Fitting a helical minibinder to a Bartonella DUF2753 protein

A binder for this site has to cover a strip of nonpolar helical surface while accommodating the lysines, glutamines and acidic residues along it. Burying nonpolar groups generally favors association, but taking water away from a charge is costly unless a partner replaces it. The target was a DUF2753 family protein from an unclassified Bartonella, and the binder was a 63-residue design with two helices.

Target sequence: MGFYTGNIKENFKQECKNTGSDGLRVINGGDQNWQNYTKLANEAFKHGEIEQAVHFYSQAFGEAEILFHAAIAGEGRDTAPMLYNISCHNLAALEMWRNNRLEADYYYYKAYHQLLDIASAVDTFPNLRLACVQHLKFSLIALVDHLVKHQIDKDHIIQLKQDAAKVALNVYHMAEHMLKAKQDCPHCSPH

Starting binder sequence: MSKLEKLKIIEEAKEIYKEFKKRMAEVLKSGASEELIKIMKRIAEVLEFALEEFEEEAEEEEE

Structure prediction before any mutation:
Amino acid sequence: MGFYTGNIKENFKQECKNTGSDGLRVINGGDQNWQNYTKLANEAFKHGEIEQAVHFYSQAFGEAEILFHAAIAGEGRDTAPMLYNISCHNLAALEMWRNNRLEADYYYYKAYHQLLDIASAVDTFPNLRLACVQHLKFSLIALVDHLVKHQIDKDHIIQLKQDAAKVALNVYHMAEHMLKAKQDCPHCSPH
Amino acid sequence: MSKLEKLKIIEEAKEIYKEFKKRMAEVLKSGASEELIKIMKRIAEVLEFALEEFEEEAEEEEE
Repeated sequence: MGFYTGNIKENFKQECKNTGSDGLRVINGGDQNWQNYTKLANEAFKHGEIEQAVHFYSQAFGEAEILFHAAIAGEGRDTAPMLYNISCHNLAALEMWRNNRLEADYYYYKAYHQLLDIASAVDTFPNLRLACVQHLKFSLIALVDHLVKHQIDKDHIIQLKQDAAKVALNVYHMAEHMLKAKQDCPHCSPH
Repeated sequence: MSKLEKLKIIEEAKEIYKEFKKRMAEVLKSGASEELIKIMKRIAEVLEFALEEFEEEAEEEEE
């Protein structure tokens, strides 16, 4: 494994390649604080200012949480799951660099469970639910890679993969039902 | 996790993957909307990562 710097561009490129996004966009300033804190964290890390890097990555994570809660309330952007993943994974990588495996575990699981829980909740807006499932792949990959590297019980990894698969299939069934209901009764448009 | 519980999880994963592949083939043959096909492709990426190795393990679990 190469040296992990928490570089926003590397994490962002990985997420974009697998989602088909054109890259990070400024959307009415909604994620500007997140971008600024992440850039400051990356610079601090590059200069060996590790306490400052932790501080700014934590501030970026706080912004990602604010954006995600806004998305849950219907006021946010479909990019919230992507930013949440990036911030969690930046903190996890920094904590591994600091030899704080338990703290890294926390953030890898946090990204996975946040997306899993919101994708599975009955009242999640359809676009957010789909974005959560789309980005759940990357949360799962990052978590599994971390657990395999640290020789965590394979049975636990199997269960994590099974849980993700069940939620993804359920999201498909929900989307299929909504599209079928729209075809059968145009006046019964789902939200 | 007991050996029996592990085998049940693997078998369920195999069934989920087979169900999804069947639905994907039906969606593609039916001339479904671009919207549904896009959703199906995104979900396929999750399932392929999560379940592909279970299919391999199930095939190799003969005595």

The binder's second helix supplied most of the starting interface, running from target L179 past A168 to K154. Each round applied changes to the parent, the best design up to that point. Changed residues always belong to the binder, and the residues they touch to the target. All structures and outcomes here are computed predictions, and experiments might show something different.

1. The first round made L36->I + F49->L + A50->L on the second helix. L36 had touched target E176 and L179, F49 had covered L140, I141, V144 and K161, and A50 had rested against K161. Predicted binding worsened sharply, and the parent was kept. The variant had no reliable placement on the target, so contacts could not show which change was responsible.

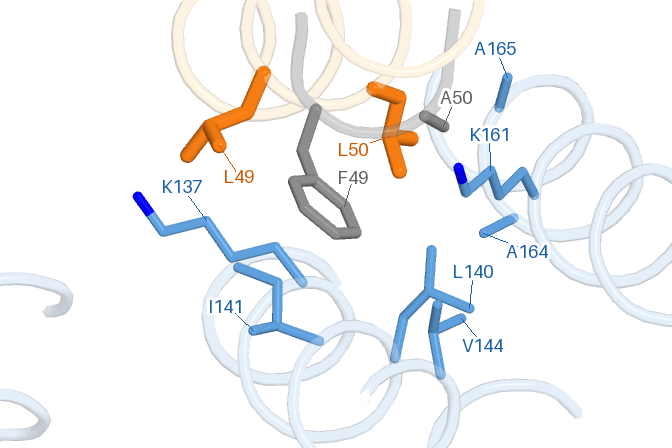
Binder changes F49->L + A50->L near target L140, I141, V144 and K161, with old side chains gray, new ones orange and target residues blue. Each close-up shows one of several predicted models, with close polar atoms joined by dashes; some don't hold up in repeat predictions, and the text doesn't count them.

2. Next came E12->V + F20->M + I43->L. On the first helix, E12 had formed a salt bridge with target K166 and F20 had touched L169, while I43 on the second had met A168, V171 and Y172. What followed was a large impairment of modelled binding, so the parent stayed. No dependable complex emerged. The lost charge pair or the altered branching at position 43 may have contributed.

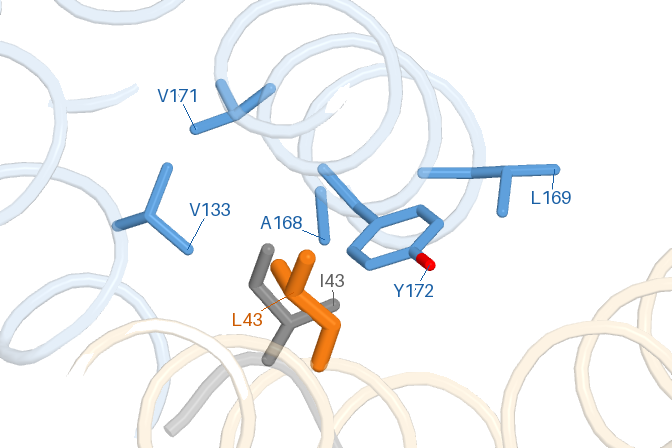
Binder I43->L, overlaid on the parent's pose, near target A168, V171 and Y172.

3. This round combined A13->Y + E45->D + A50->D. A13, on the first helix, had grazed target Q162, while E45 had lain against K137 and A50 against K161. Interaction was predicted to be strongly disfavored, and the changes were dropped. The binding geometry was uncertain, but a bulky ring at 13 or a partly buried carboxylate at 50 could have been hard to accommodate.

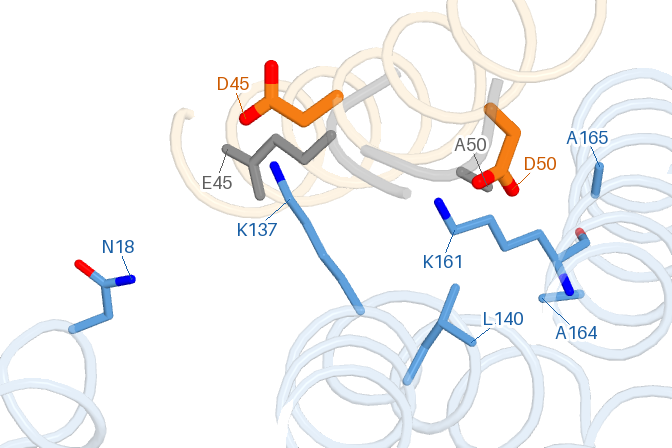
Binder A50->D + E45->D with target K137, K161, A164 and A165.

4. The changes E12->R + I43->A + A50->E replaced the partner of target K166, the side chain over A168, V171 and Y172, and the methyl group beside K161. On the prediction, I'd call this set a heavy loser for binding, and the parent remained. No trustworthy pose was found. Plausible costs included repulsion from target K166, a cavity at binder position 43 and, again, an acid at 50.

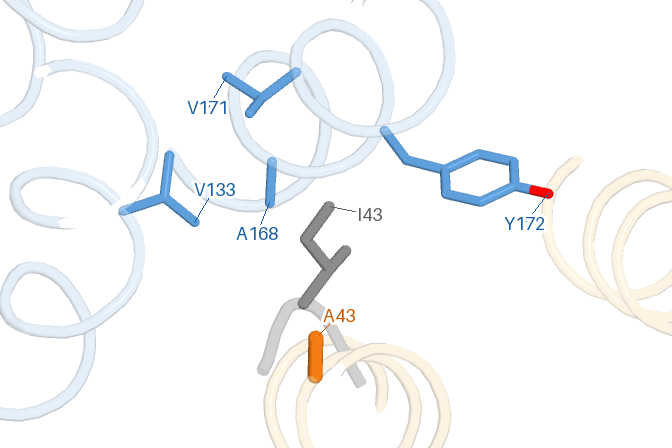
Binder I43->A, overlaid on the parent's pose, beside target V133, A168, V171 and Y172.

5. The second helix received I39->F + V46->I + E53->G. I39 had touched target L130 and A175, V46 had met V133, K137 and A168, and E53 had made a salt bridge with K161. The calculation suggested better binding, and this variant became the parent. F39 kept the old partners and added V133, V171 and Y172, I46 lay against K137, A164 and A168, and G53 made no lasting contact. Binder E45 also gained a salt bridge to target K137. Fuller nonpolar packing probably outweighed the lost charge pair, though no change was tested alone.

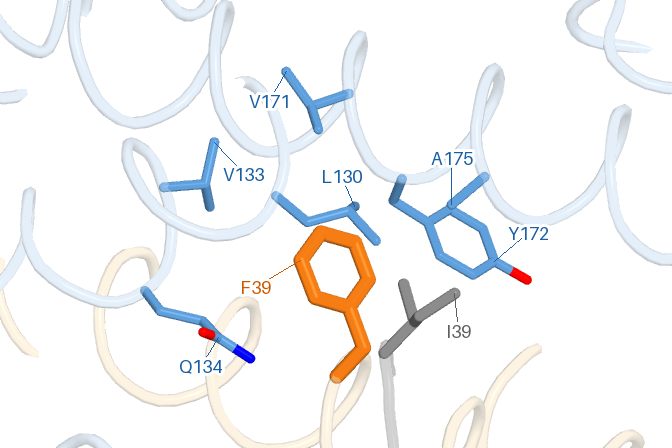
Binder I39->F among target L130, V133, V171, Y172 and A175.

6. The next set was E45->Q + L47->K + E57->R. E45 had paired with target K137, L47 had touched A165, and E57 had only brushed K154 and I158. In predicted binding, this was a long step backward from the parent, which was retained. The complex could not be placed with confidence. All three changes made the binder more positive against a lysine-rich surface, and binder K47 may also have put a charge into nonpolar surroundings.

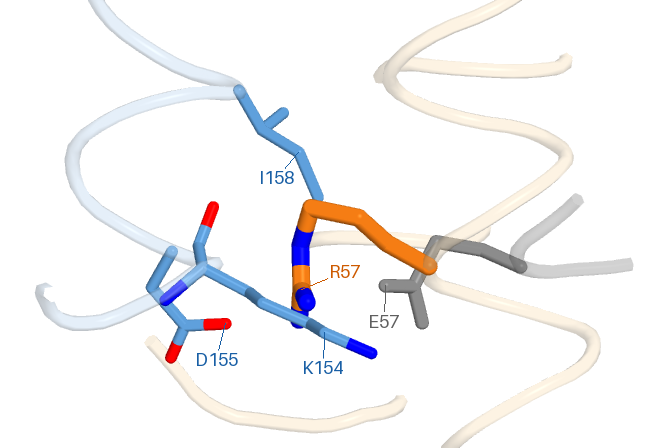
Binder E57->R, overlaid on the parent's pose, near target K154, D155 and I158.

7. This round made M24->L + R42->A + F54->Y. M24, on the first helix, had no persistent partner. R42 had touched target Q134 and hydrogen-bonded to the N18 backbone, and F54 had met I158 and K161. Predicted binding improved, and all three were carried forward. A42 still touched Q134, Y54 kept I158, and L24 stayed out of contact. Binder F20 and L47 gained target L169 and binder I46 reached L136, while binder E12 lost its links to Q162 and K166. The gain may have come from a subtle reseating of the helices.

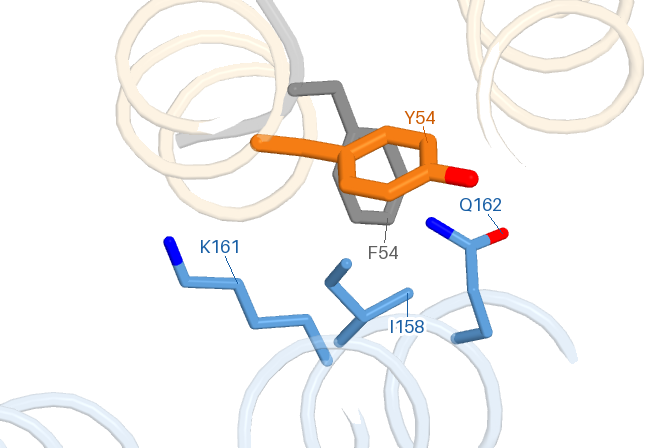
Binder F54->Y beside target I158, K161 and Q162.

8. The binder was changed by E35->G + A50->L + E57->G, all on the second helix. E35 had formed a salt bridge with target K182, A50 had touched K161, and E57 had touched K154. There was no net effect on computed binding, so the parent stayed. L50 reached Q162 as well as K161, but neither glycine held a contact, and binder M1 and K6 lost their links to target D155. Added packing may have offset those losses.

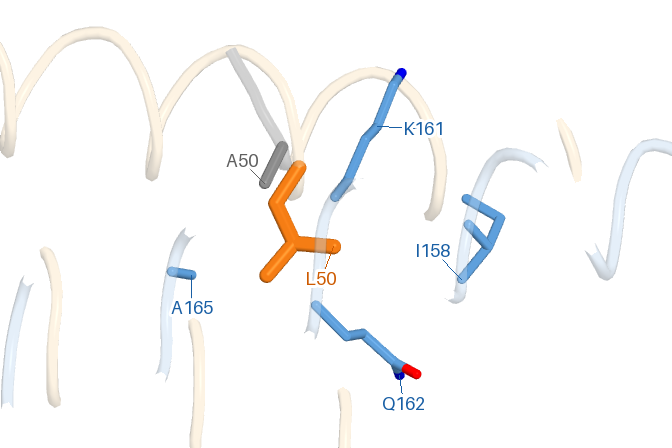
Binder A50->L with target I158, K161, Q162 and A165.

9. The pair I43->V + E45->D shortened each side chain by one carbon. I43 had rested on target A168 and Y172, and E45 had paired with K137. Under this variant, interaction was predicted to be favored, making it the new parent. V43 touched only A168, D45 kept the salt bridge, and binder F39 gained target Q134. Valine retains the beta branching that leucine and alanine lack, so it may have preserved the fit in less space, although the aspartate could equally have helped.

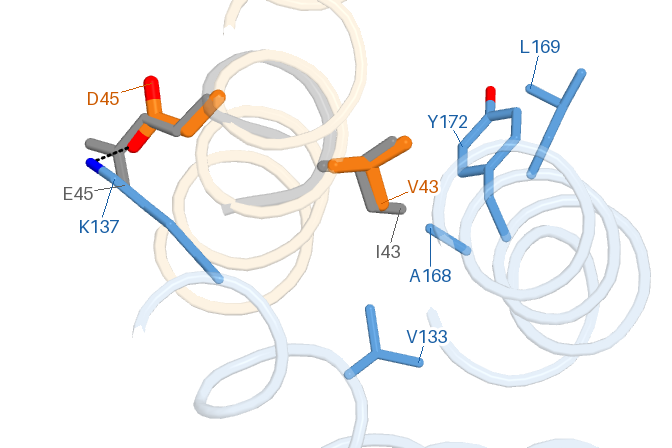
Binder I43->V + E45->D near target K137, A168 and Y172.

10. Next came K6->Y + F39->Y + F49->V. K6, on the first helix, had paired with target D155 and touched I158. F39 had met L130, V133, Q134, V171 and Y172, and F49 had covered L140, I141, V144 and K161. I'd call the set neutral for predicted binding, and it was not adopted. Y6 kept only I158, and V49 only L140 and I141. Y39 hydrogen-bonded to the target P126 backbone and lay against R129, L130, V171 and A175, perhaps compensating for the lost contacts.

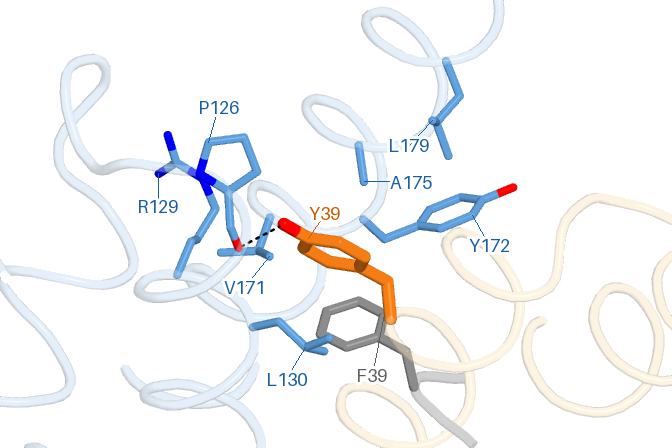
Binder F39->Y among target P126, R129, L130, V171 and A175.

11. This round combined L36->Y + K38->A + A50->L on the second helix. L36 had touched target L179, K38 had skimmed Q134, and A50 had met K161. Modelling suggested better binding, and the variant became the parent. Y36 lay against A175 and L179 and hydrogen-bonded to E176, A38 remained marginal, and L50 again added Q162. Tyrosine plausibly suited a spot where nonpolar surface adjoins an acid. L50 had now appeared in losing, neutral and winning sets, so its own contribution was unresolved.

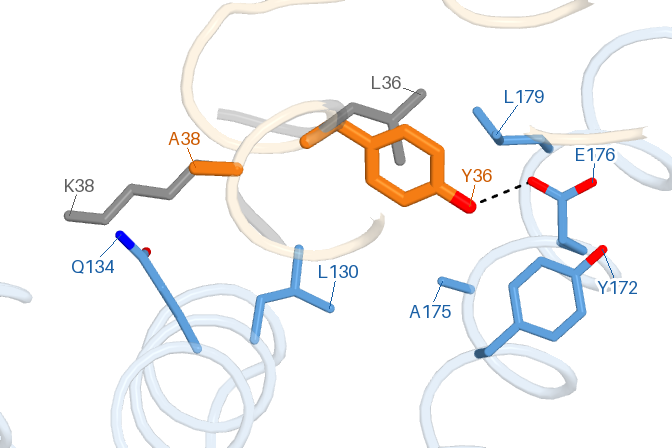
Binder L36->Y + K38->A, with the old binder overlaid on the new pose, near target Q134, A175, E176 and L179.

12. In K14->R + F49->Q + E56->D, only F49 had steady partners, namely target L140, I141, V144 and K161. Predicted binding held, and the parent was kept. Q49 lost V144 but retained the others, including a backbone hydrogen bond with K161, while R14 and D56 stayed off the target. An aromatic ring at 49 therefore seemed dispensable.

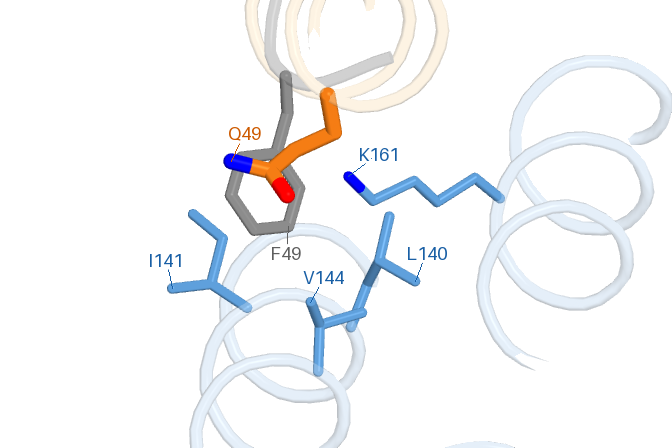
Binder F49->Q against target L140, I141, V144 and K161.

13. The changes K3->L + F49->M altered the same phenylalanine and a first-helix lysine with no stable contact. What followed was essentially unchanged modelled binding, leaving the parent in place. L3 found no partner, while M49 covered target L140 and I141 and kept the backbone hydrogen bond with K161. Covering that nonpolar pair may have been sufficient.

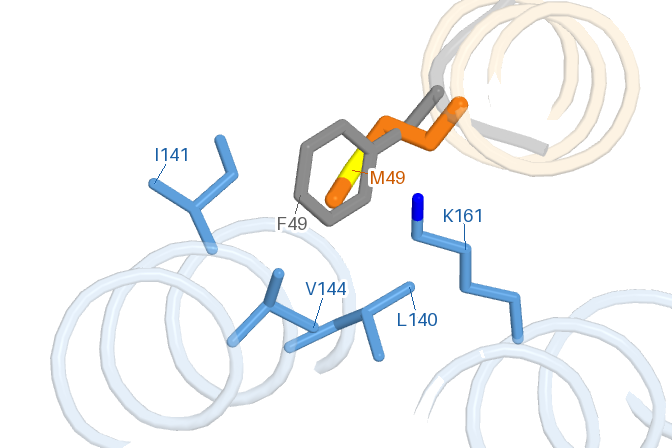
Binder F49->M against target L140, I141, V144 and K161.

14. The second helix received Y36->M + I46->R + E60->N. Y36 had engaged target A175, E176 and L179, I46 had sat among L136, K137, A164 and A165, and E60 had paired with K154. Interaction was predicted to be heavily disfavored, and the set was discarded. No credible pose remained. Arginine was probably too long and too charged for the space beside target K137, though removing the hydroxyl at 36 and the acid at 60 may also have mattered.

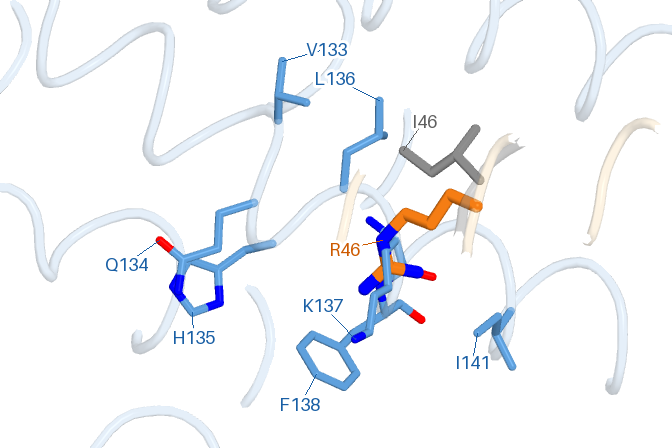
Binder I46->R, overlaid on the parent's pose, near target V133, L136 and K137.

15. This round made R23->K + F49->E + E63->K. R23, on the first helix, had touched target Y172 and paired with E176, F49 had covered L140, I141, V144 and K161, and the terminal E63 had been free. In expected binding, this was neither a gain nor a loss, and the parent stood. K23 kept both interactions. E49 lost V144 but formed a salt bridge with K161, while binder Y36 lost target A175 and E176. The neighboring lysine probably made an acid at 49 tolerable.

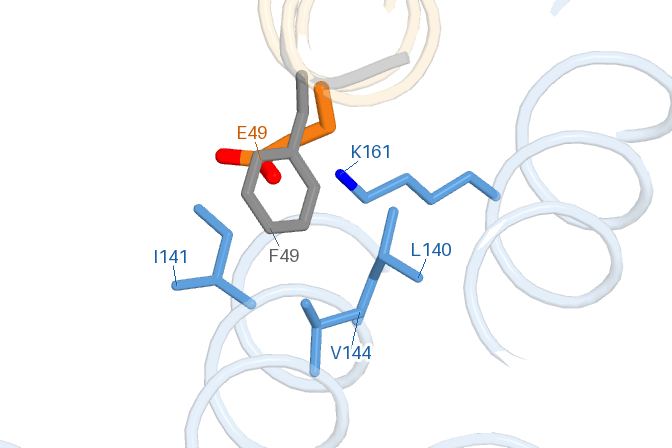
Binder F49->E against target L140, I141, V144 and K161.

The best design came from round 11 and accumulated the changes of rounds 5, 7, 9 and 11. It had a confidently modelled interface and was predicted to bind far better than the start.

Final binder sequence: MSKLEKLKIIEEAKEIYKEFKKRLAEVLKSGASEEYIAFMKAVADILEFLLEGYEEEAEEEEE

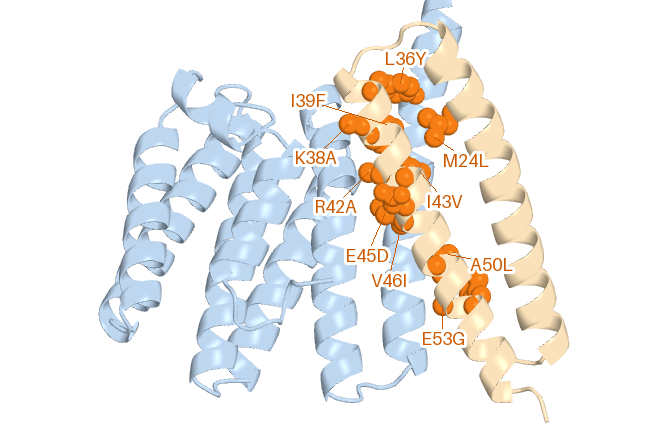
The whole final complex, with the target pale blue, the binder pale orange and side chains that differ from the start as orange spheres.

For this target, the predictions favored a nonpolar face on the binder's second helix. It had an aromatic ring at 39 against target L130 and V171, a compact beta-branched residue at 43 over A168, and aliphatic residues at 46 and 47 near A165 and L169. Around this core, the favored design placed tyrosine at 36 and a base at 23 toward target E176, tyrosine at 54 by I158 and Q162, and acids at 45 and 60 opposite K137 and K154. Binder position 50 accommodated alanine or leucine, and position 49 accepted varied side chains that still touched target L140 and I141.

The predictions argued against sets that put a positive charge at binder position 46 or 47, an acid at 50, or leucine or alanine at 43. Because every round combined changes, these preferences remain inferences about each position.